The target was the DUF7662 domain-containing protein from Phenylobacterium sp.

Target sequence: MGKYDPLRAYLRRKRGEPVELSFDDLERILHALLPKGAQHHDWWSNDVADDAKTVQHHAWLDAGYEATLLPGERVSFRRRSPPA

Starting nanobody, numbered sequentially along the chain: DVQLVESGGGLVNPGGSLRLSCAASGRIPSPVGMGWFRQAPGKEREFVVAILWGDLKYDAVSLEGRFTISRDNAKNTVYLQINSLRPEDTAVYYCASTDKPPKGLRGFIKALKYWGQGTLVTVSS

The predicted pose of the binder on its target:
């Protein structure tokens, strides 16, 4: 089981609804403290080639979401738009 | 006041396992969180694992799940199980606690009040 799998499962249960979570919320879902890198926007990047994806990217991208780091240790998750 | 006493440290081979204990004594506020931290030479003290109210357990993603916390309420003791030991796990391991129920993991880490003296774990190379 991957470390970020609980986030993927949580987001799949949201069925595309917009979700905003604090780092505290995320850590409750993950049962783990986020790494220091999570403080940086590039950790939450959505434009990653499949062969360059890390384990955290799979958590929201595979659930059909894009992530955006917000001020104040918060993250917005919104449904990924299909290509035209 | 609360006293926290760690034990179980020592010299271990890479790939081995070790269990540390943290016994709490004195006037103990209930229900609080307890956790383990470590400090390697020349590094900042870092979070390892915690157990909060309701048996909620947290670790650190960077430690790849090799560290597990458990609690024996009858003995007022928490344990740290360390598996697949690596030379970089060499550190002084500290037990710590709050005097109030924390508001989540980050609140627990910010509100730590009681610290043990530490127990040294050395992983040979």
């Amino acid at each position: 089981m991957g470390k970020y799998d609980p986030l993927r499962a949580y987001l799949r249960r949201k069925r595309g609804e917009p979700v905003e979570l604090s780092f505290d919320d995320l850590e409750r879902i993950l049962h783990a403290l986020l790494p220091k890198g999570a403080q940086h926007h590039d950790w939450w990047s959505n434009d990653v080639a499949d062969d360059a994806k890390t384990v955290q990217h799979h958590a929201w991208l595979d659930a059909g979401y894009e992530a955006t780091l917000l001020p104040g240790e918060r993250v917005s998750f919104r449904r990924r738009s299909p290509p035209a | 006041d609360v006293q926290l006493v760690e034990s179980g440290g020592g010299l271990v081979n890479p790939g081995g396992s070790l269990r540390l204990s943290c016994a709490a004594s004195g006037r103990i506020p209930s229900p609080v969180g307890m956790g383990w931290f470590r400090q390697a030479p020349g590094k900042e003290r870092e979070f390892v694992v915690a157990i909060l109210w309701g048996d909620l357990k947290y670790d650190a993603v960077s430690l790849e799940g090799r560290f597990t916390i458990s609690r024996d309420n009858a003995k007022n003791t928490v344990y740290l199980q360390i598996n697949s030991l690596r030379p970089e796990d060499t550190a002084v391991y500290y037990c710590a606690s709050t005097d109030k129920p924390p508001k989540g993991l980050r609140g627990f880490i910010k509100a730590l009040k009681y610290w043990g003296q530490g127990t040294l774990v050395t992983v040979s190379s």

All structures and binding effects described here were computed, and none was measured in a laboratory.

## Variant 1

Four binder edits came together: tyrosine 58 to tryptophan in CDR2, and leucine 105 to valine, arginine 106 to serine and isoleucine 109 to arginine in CDR3. Tyr58 had rested against the target's Glu27, Arg28 and His31, and Leu105 and Ile109 against its Leu33. Arg106 had touched target Phe23 and formed a salt bridge with Glu27.

The edited binder was predicted to bind far less readily. It had no reliable placement on the target, and no single edit could be blamed. The starting design remained the reference, the best design so far.

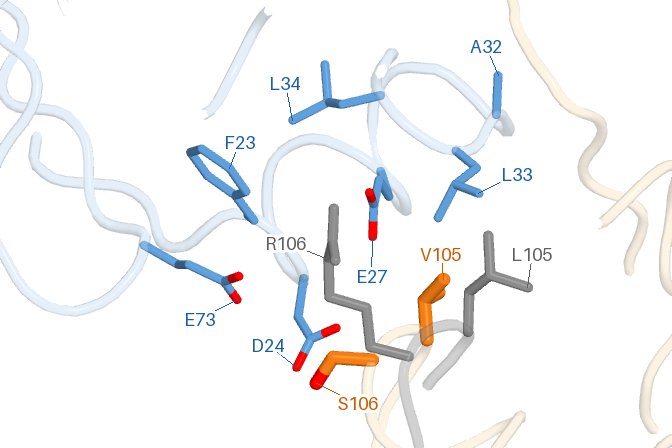
Arginine 106 to serine and leucine 105 to valine are overlaid on the reference pose, old side chains gray and new ones orange, with target residues including Phe23, Glu27 and Leu33 in blue. In every panel, a dashed line is a polar contact in that particular model; the description keeps to bonds found in a majority of the models.

## Variant 2

The edit was proline 31 to threonine, at a CDR1 position without lasting target contact. In silico, affinity was about unchanged, and the reference stayed. Threonine formed no steady contact either, which probably explained the indifference.

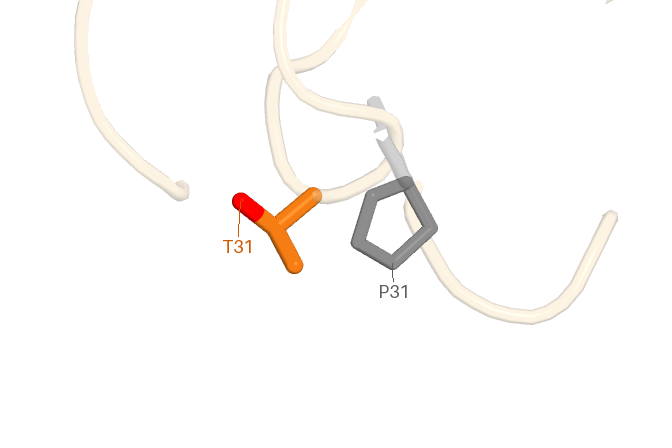
Proline 31 to threonine is shown, with no target residue close enough to draw.

## Variant 3

This variant changed tyrosine 58 to phenylalanine, aspartate 59 to serine, leucine 105 to tyrosine and isoleucine 109 to glutamine. Asp59, in CDR2, had formed a salt bridge with target Lys3 and backbone-to-backbone hydrogen bonds with His31 and Leu33. The other three had covered target Glu27, Arg28, His31 and Leu33.

The result was a large predicted affinity loss, and the edits were dropped. The binding geometry became uncertain, even with Arg106 retained. Replacing two aliphatic neighbors of target Leu33 with more polar residues may have contributed.

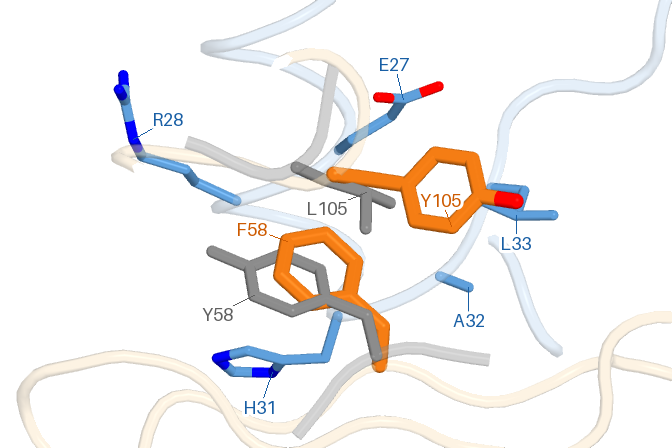
Leucine 105 to tyrosine and tyrosine 58 to phenylalanine appear with target Glu27, Arg28, His31 and Leu33.

## Variant 4

The edit was leucine 105 to isoleucine, where the binder had touched target Leu33. The binder was now predicted to bind more readily, and it became the reference.

Ile105 reached target Glu27 as well as Leu33. Elsewhere, Tyr58 gained contact with target Ala32, Arg106 with target Leu33, and framework Val61 formed a backbone hydrogen bond with target Lys3. Isoleucine matches leucine in size but branches nearer the backbone, so shape was the likely cause.

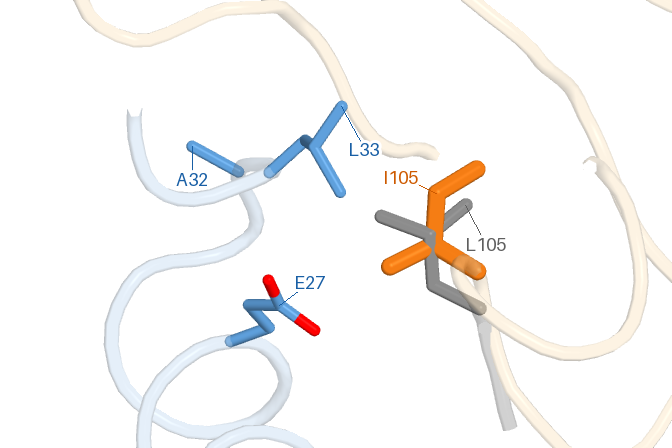
Leucine 105 to isoleucine appears beside target Glu27, Ala32 and Leu33.

## Variant 5

The edits were tyrosine 58 to arginine, aspartate 59 to phenylalanine, arginine 106 to tyrosine and isoleucine 109 to tryptophan. The old residues had supplied backbone bonds to target His31 and Leu33, the salt bridge to Glu27, and packing that extended to Phe23 and Ala32.

In silico, affinity fell steeply, so the reference was kept. No dependable complex emerged. Lost charge pairing and crowding by new aromatic rings were both plausible causes.

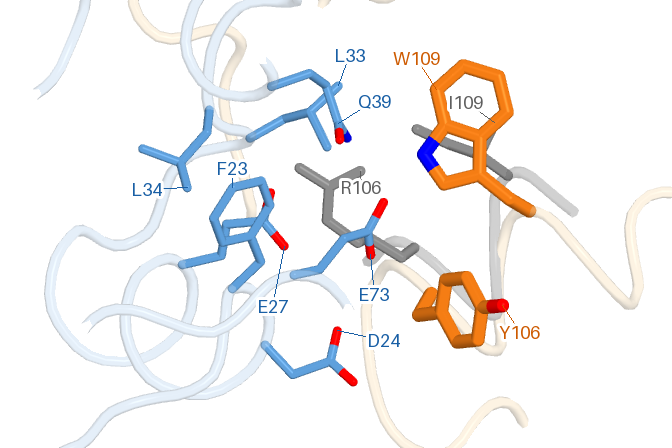
Arginine 106 to tyrosine and isoleucine 109 to tryptophan are overlaid on the reference pose near target Phe23, Glu27 and Leu33.

## Variant 6

This variant changed lysine 57 to leucine, isoleucine 105 to tyrosine, arginine 106 to tyrosine and isoleucine 109 to serine. Lys57, in CDR2, had only grazed target His31, while the three CDR3 residues had together covered target Phe23, Glu27 and Leu33.

A large predicted affinity loss left the reference in place. The binder could not be positioned with confidence, perhaps because its aliphatic packing and a salt bridge were disrupted together.

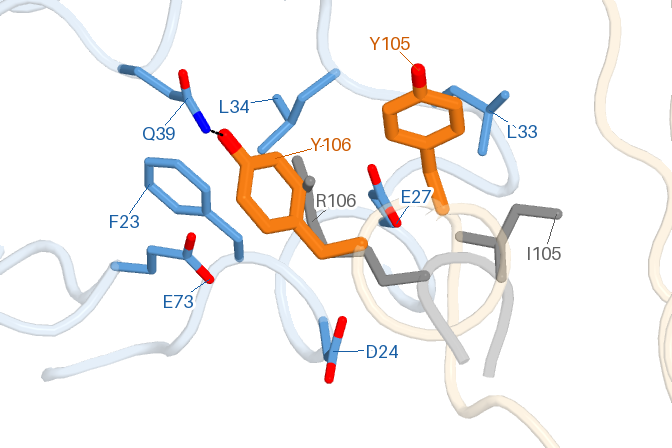
Arginine 106 to tyrosine and isoleucine 105 to tyrosine appear with target Phe23, Glu27 and Leu33.

## Variant 7

The edits were valine 32 to asparagine in CDR1, leucine 56 to isoleucine in CDR2, and glycine 104 to alanine and glycine 107 to alanine in CDR3. None of the old residues had touched the target consistently.

So edited, the binder was expected to bind more readily, and all four edits entered the reference. Ile56 now lay against target His31 and Ala104 against target Asp24, while Asn32 and Ala107 made no steady contact. The added packing may have helped, as may a stiffer loop with fewer glycines, but the contributions could not be separated.

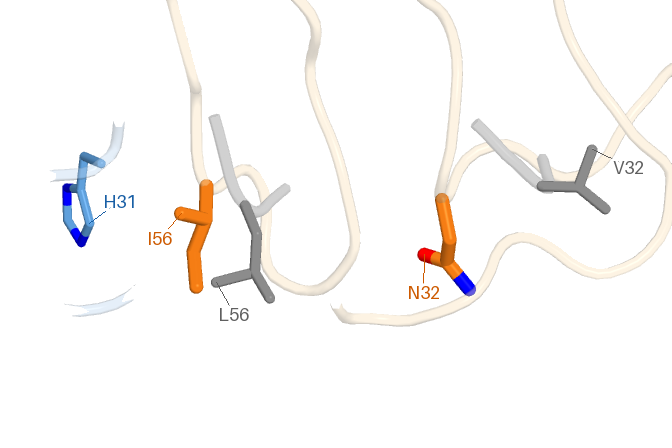
Leucine 56 to isoleucine and valine 32 to asparagine are shown with target His31.

## Variant 8

The edit was arginine 106 to serine. The arginine had lain against target Phe23 and paired with Glu27.

In silico, this lowered affinity greatly, and the edit was discarded. No reliable binding arrangement remained. Serine is short and neutral, so it presumably could supply neither the packing nor the salt bridge.

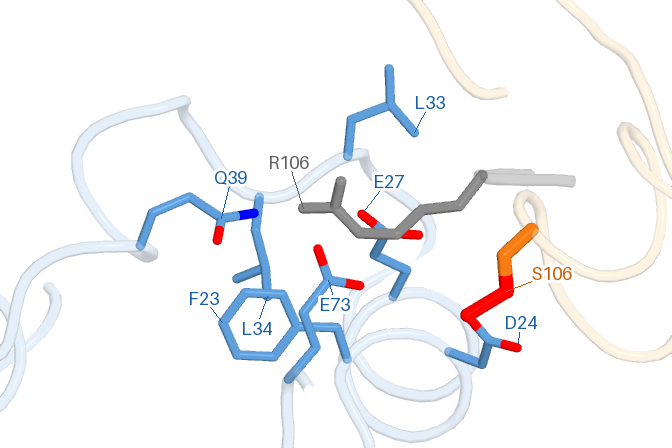
Arginine 106 to serine appears with target Phe23, Glu27 and Glu73.

## Variant 9

The next edit, arginine 106 to glutamine, replaced the same partner of target Phe23 and Glu27.

The predicted affinity loss was large, and Arg106 stayed in the reference. The binder's placement was again uncertain. Glutamine is longer than serine and can donate hydrogen bonds, so its failure suggested a need for arginine's positive charge, its full reach, or both.

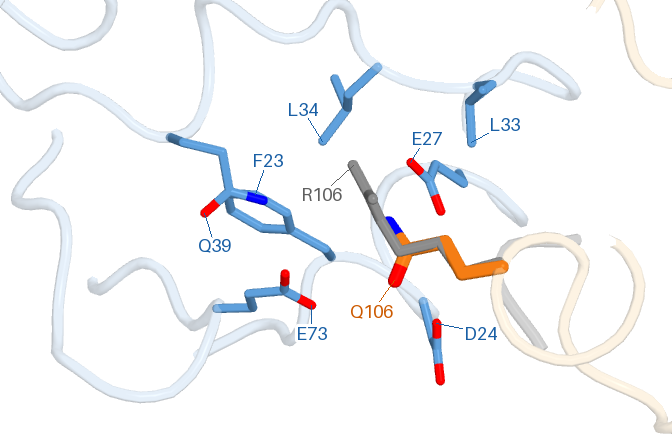
Arginine 106 to glutamine is overlaid on the reference pose near target Phe23, Glu27 and Glu73.

## Variant 10

This variant changed proline 29 to serine in CDR1, glycine 54 to aspartate in CDR2, and proline 102 to valine and alanine 111 to asparagine in CDR3. All four positions had lacked stable target contacts.

The binder was predicted to engage the target more readily and became the reference. The new residues made no stable contacts either, so the contacts did not explain the gain.

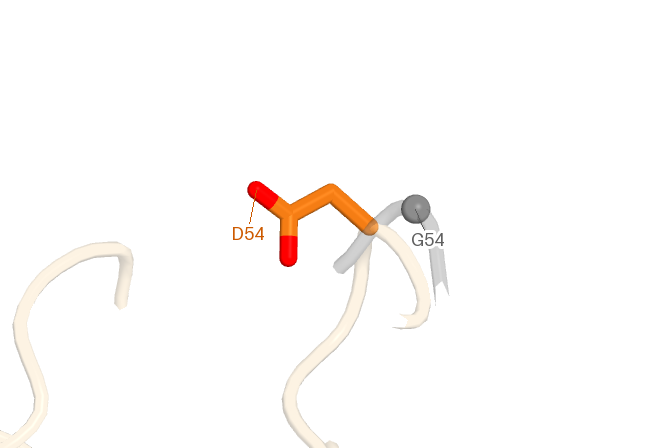
Glycine 54 to aspartate is shown, with no target residue near enough to include.

## Variant 11

The edits were tyrosine 58 to aspartate, lysine 103 to phenylalanine, arginine 106 to tyrosine and isoleucine 109 to leucine. On the target, Tyr58 had touched His31, Lys103 had brushed Arg28, and Ile109 had met Leu33. Arg106 had contacted target Phe23 and bridged to both Glu27 and Glu73.

In silico, affinity dropped sharply, and the reference stood. No trustworthy pose was found. Losing Arg106 may have been enough, given the single edits there.

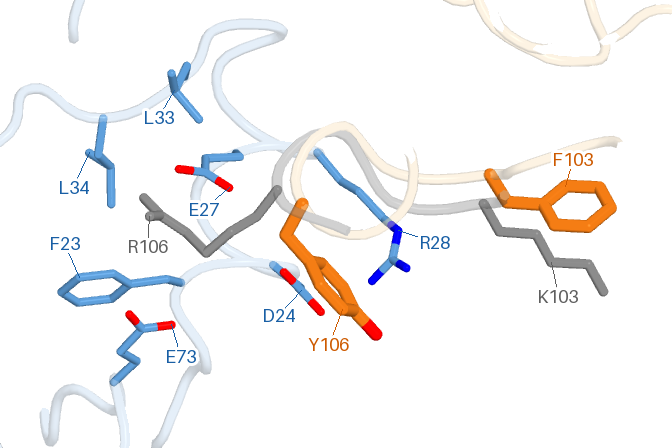
Arginine 106 to tyrosine and lysine 103 to phenylalanine are overlaid on the reference pose near target Phe23, Glu27, Arg28 and Glu73.

## Variant 12

This variant changed tyrosine 58 to phenylalanine, aspartate 59 to asparagine, isoleucine 105 to phenylalanine and arginine 106 to glycine. Tyr58 had touched target His31, and Ile105 target Glu27. Among their other contacts, Asp59 had paired with target Lys3, and Arg106 with target Glu27 and Glu73.

It gave a large predicted affinity loss and was set aside. New contacts could not be assigned, but removing the arginine side chain was a likely contributor.

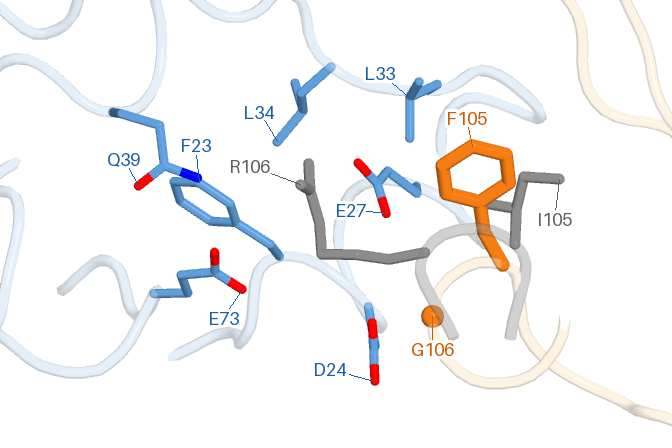
Arginine 106 to glycine and isoleucine 105 to phenylalanine are overlaid on the reference pose near target Phe23, Glu27 and Leu33.

## Variant 13

The edit was lysine 103 to threonine, at a CDR3 position in faint contact with target Arg28. The binder was predicted to bind about as before, so the reference kept lysine. Threonine also just brushed Arg28, suggesting that this side chain contributed little.

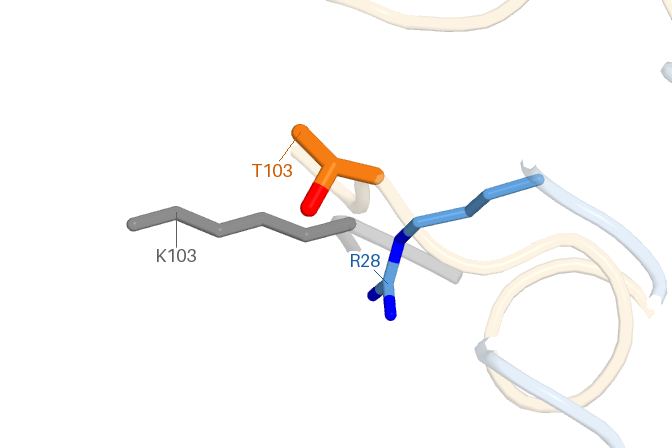
Lysine 103 to threonine appears beside target Arg28.

## Variant 14

The edits were proline 31 to threonine, aspartate 59 to asparagine and, in CDR3, lysine 110 to arginine and leucine 112 to isoleucine. Asp59 had paired with target Lys3 and bonded to the backbone of His31 and Leu33. Lys110 had grazed target Glu73, and the other two had made no steady contact.

In silico, affinity rose, and this variant became the reference. Asn59 lost the salt bridge but kept both backbone bonds, while the other new residues had no lasting contacts. Binder Val61 gained packing against target Ala32 and backbone hydrogen bonds with Lys3 and Leu33. More extensive backbone pairing may have outweighed the lost charge, although no one edit could be credited.

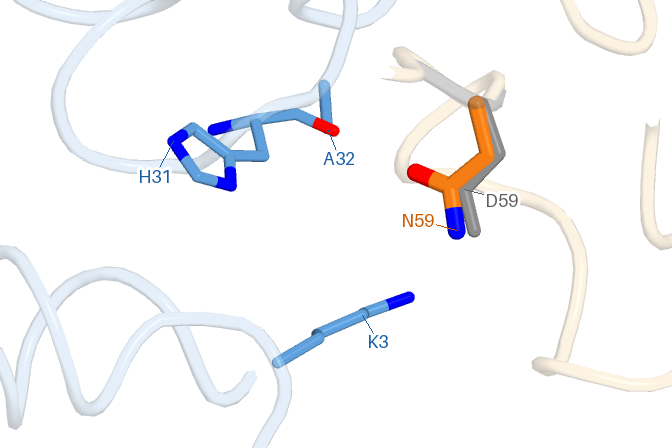
Aspartate 59 to asparagine appears with target Lys3, His31 and Ala32.

## Variant 15

The edit was isoleucine 105 to leucine, restoring the starting residue. Ile105 had touched target Glu27 and Leu33.

The variant showed a predicted affinity loss, and isoleucine was retained. Leucine reached only Leu33. Binder Val61 lost its hydrogen bond with target Lys3, although binder Glu64 gained a salt bridge to that lysine. This mirrored variant 4 and supported the inference that isoleucine's shape fitted better.

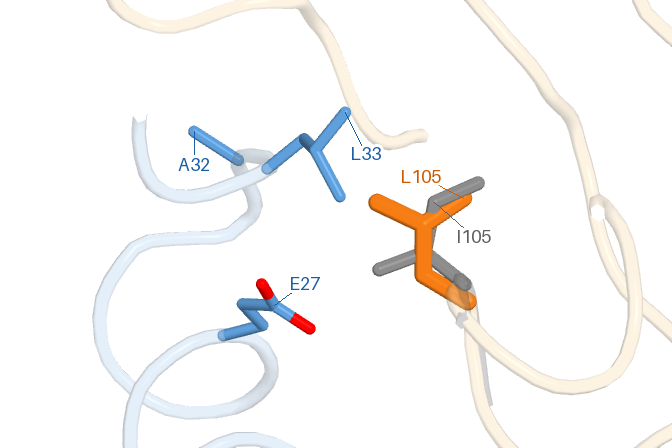
Isoleucine 105 to leucine appears beside target Glu27, Ala32 and Leu33.

## Variant 16

This variant changed isoleucine 56 to valine, tyrosine 58 to threonine, lysine 103 to asparagine and isoleucine 105 to leucine. Ile56 and Tyr58 had lain against target His31, with Tyr58 also meeting Ala32. Lys103 had made a backbone hydrogen bond with target Arg28, and Ile105 had touched target Glu27 and Leu33.

The binder was expected to bind far less readily, and the reference was unchanged. No convincing complex was modelled. Smaller side chains around target His31 may have compounded the cost of leucine at binder position 105.

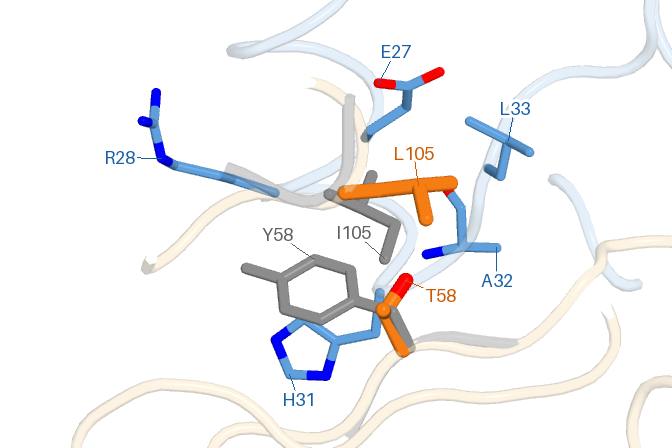
Isoleucine 105 to leucine and tyrosine 58 to threonine are overlaid on the reference pose near target Glu27, His31 and Leu33.

## What the predictions favored

The best design was variant 14, which also carried the edits of variants 4, 7 and 10. It was predicted to bind far better than the starting nanobody, with moderate confidence in its interface.

Final sequence: DVQLVESGGGLVNPGGSLRLSCAASGRISSTNGMGWFRQAPGKEREFVVAILWDDIKYNAVSLEGRFTISRDNAKNTVYLQINSLRPEDTAVYYCASTDKPVKAIRAFIRNIKYWGQGTLVTVSS

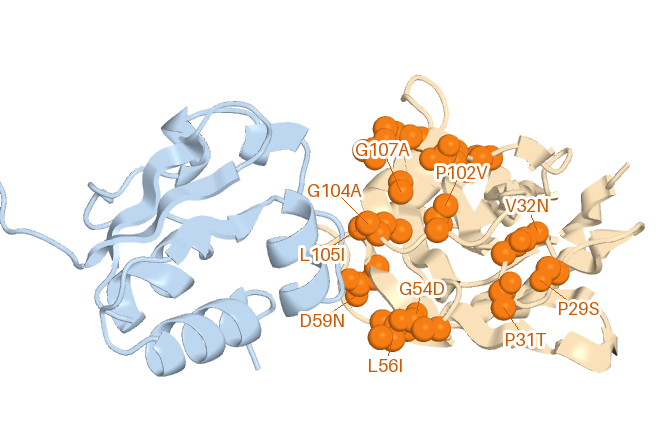
The final complex shows the target in pale blue, the binder in pale orange, and side chains changed from the start as orange spheres.

The predictions most clearly favored a long, positive side chain at binder position 106, where arginine lay against target Phe23 and paired with Glu27. Around target Leu33 they favored hydrophobic residues, with isoleucine preferred over leucine at 105. Ile109 and framework Phe47 completed that patch, though neither was tested alone.

Binder Asn59 and Val61 paired with the target backbone at His31 and Leu33, and position 59 did not need a negative charge. Aliphatic Ile56 and aromatic Tyr58 covered target His31, Ala104 met target Asp24, and framework Glu44 formed a salt bridge with target Lys36, although the individual worth of these contacts was unknown.

The predictions argued against shorter, neutral residues at 106, and against replacing several of the central contacts at 58, 59, 105, 106 and 109 at once. They favored conservative edits within that core and allowed more freedom in the loop positions around it.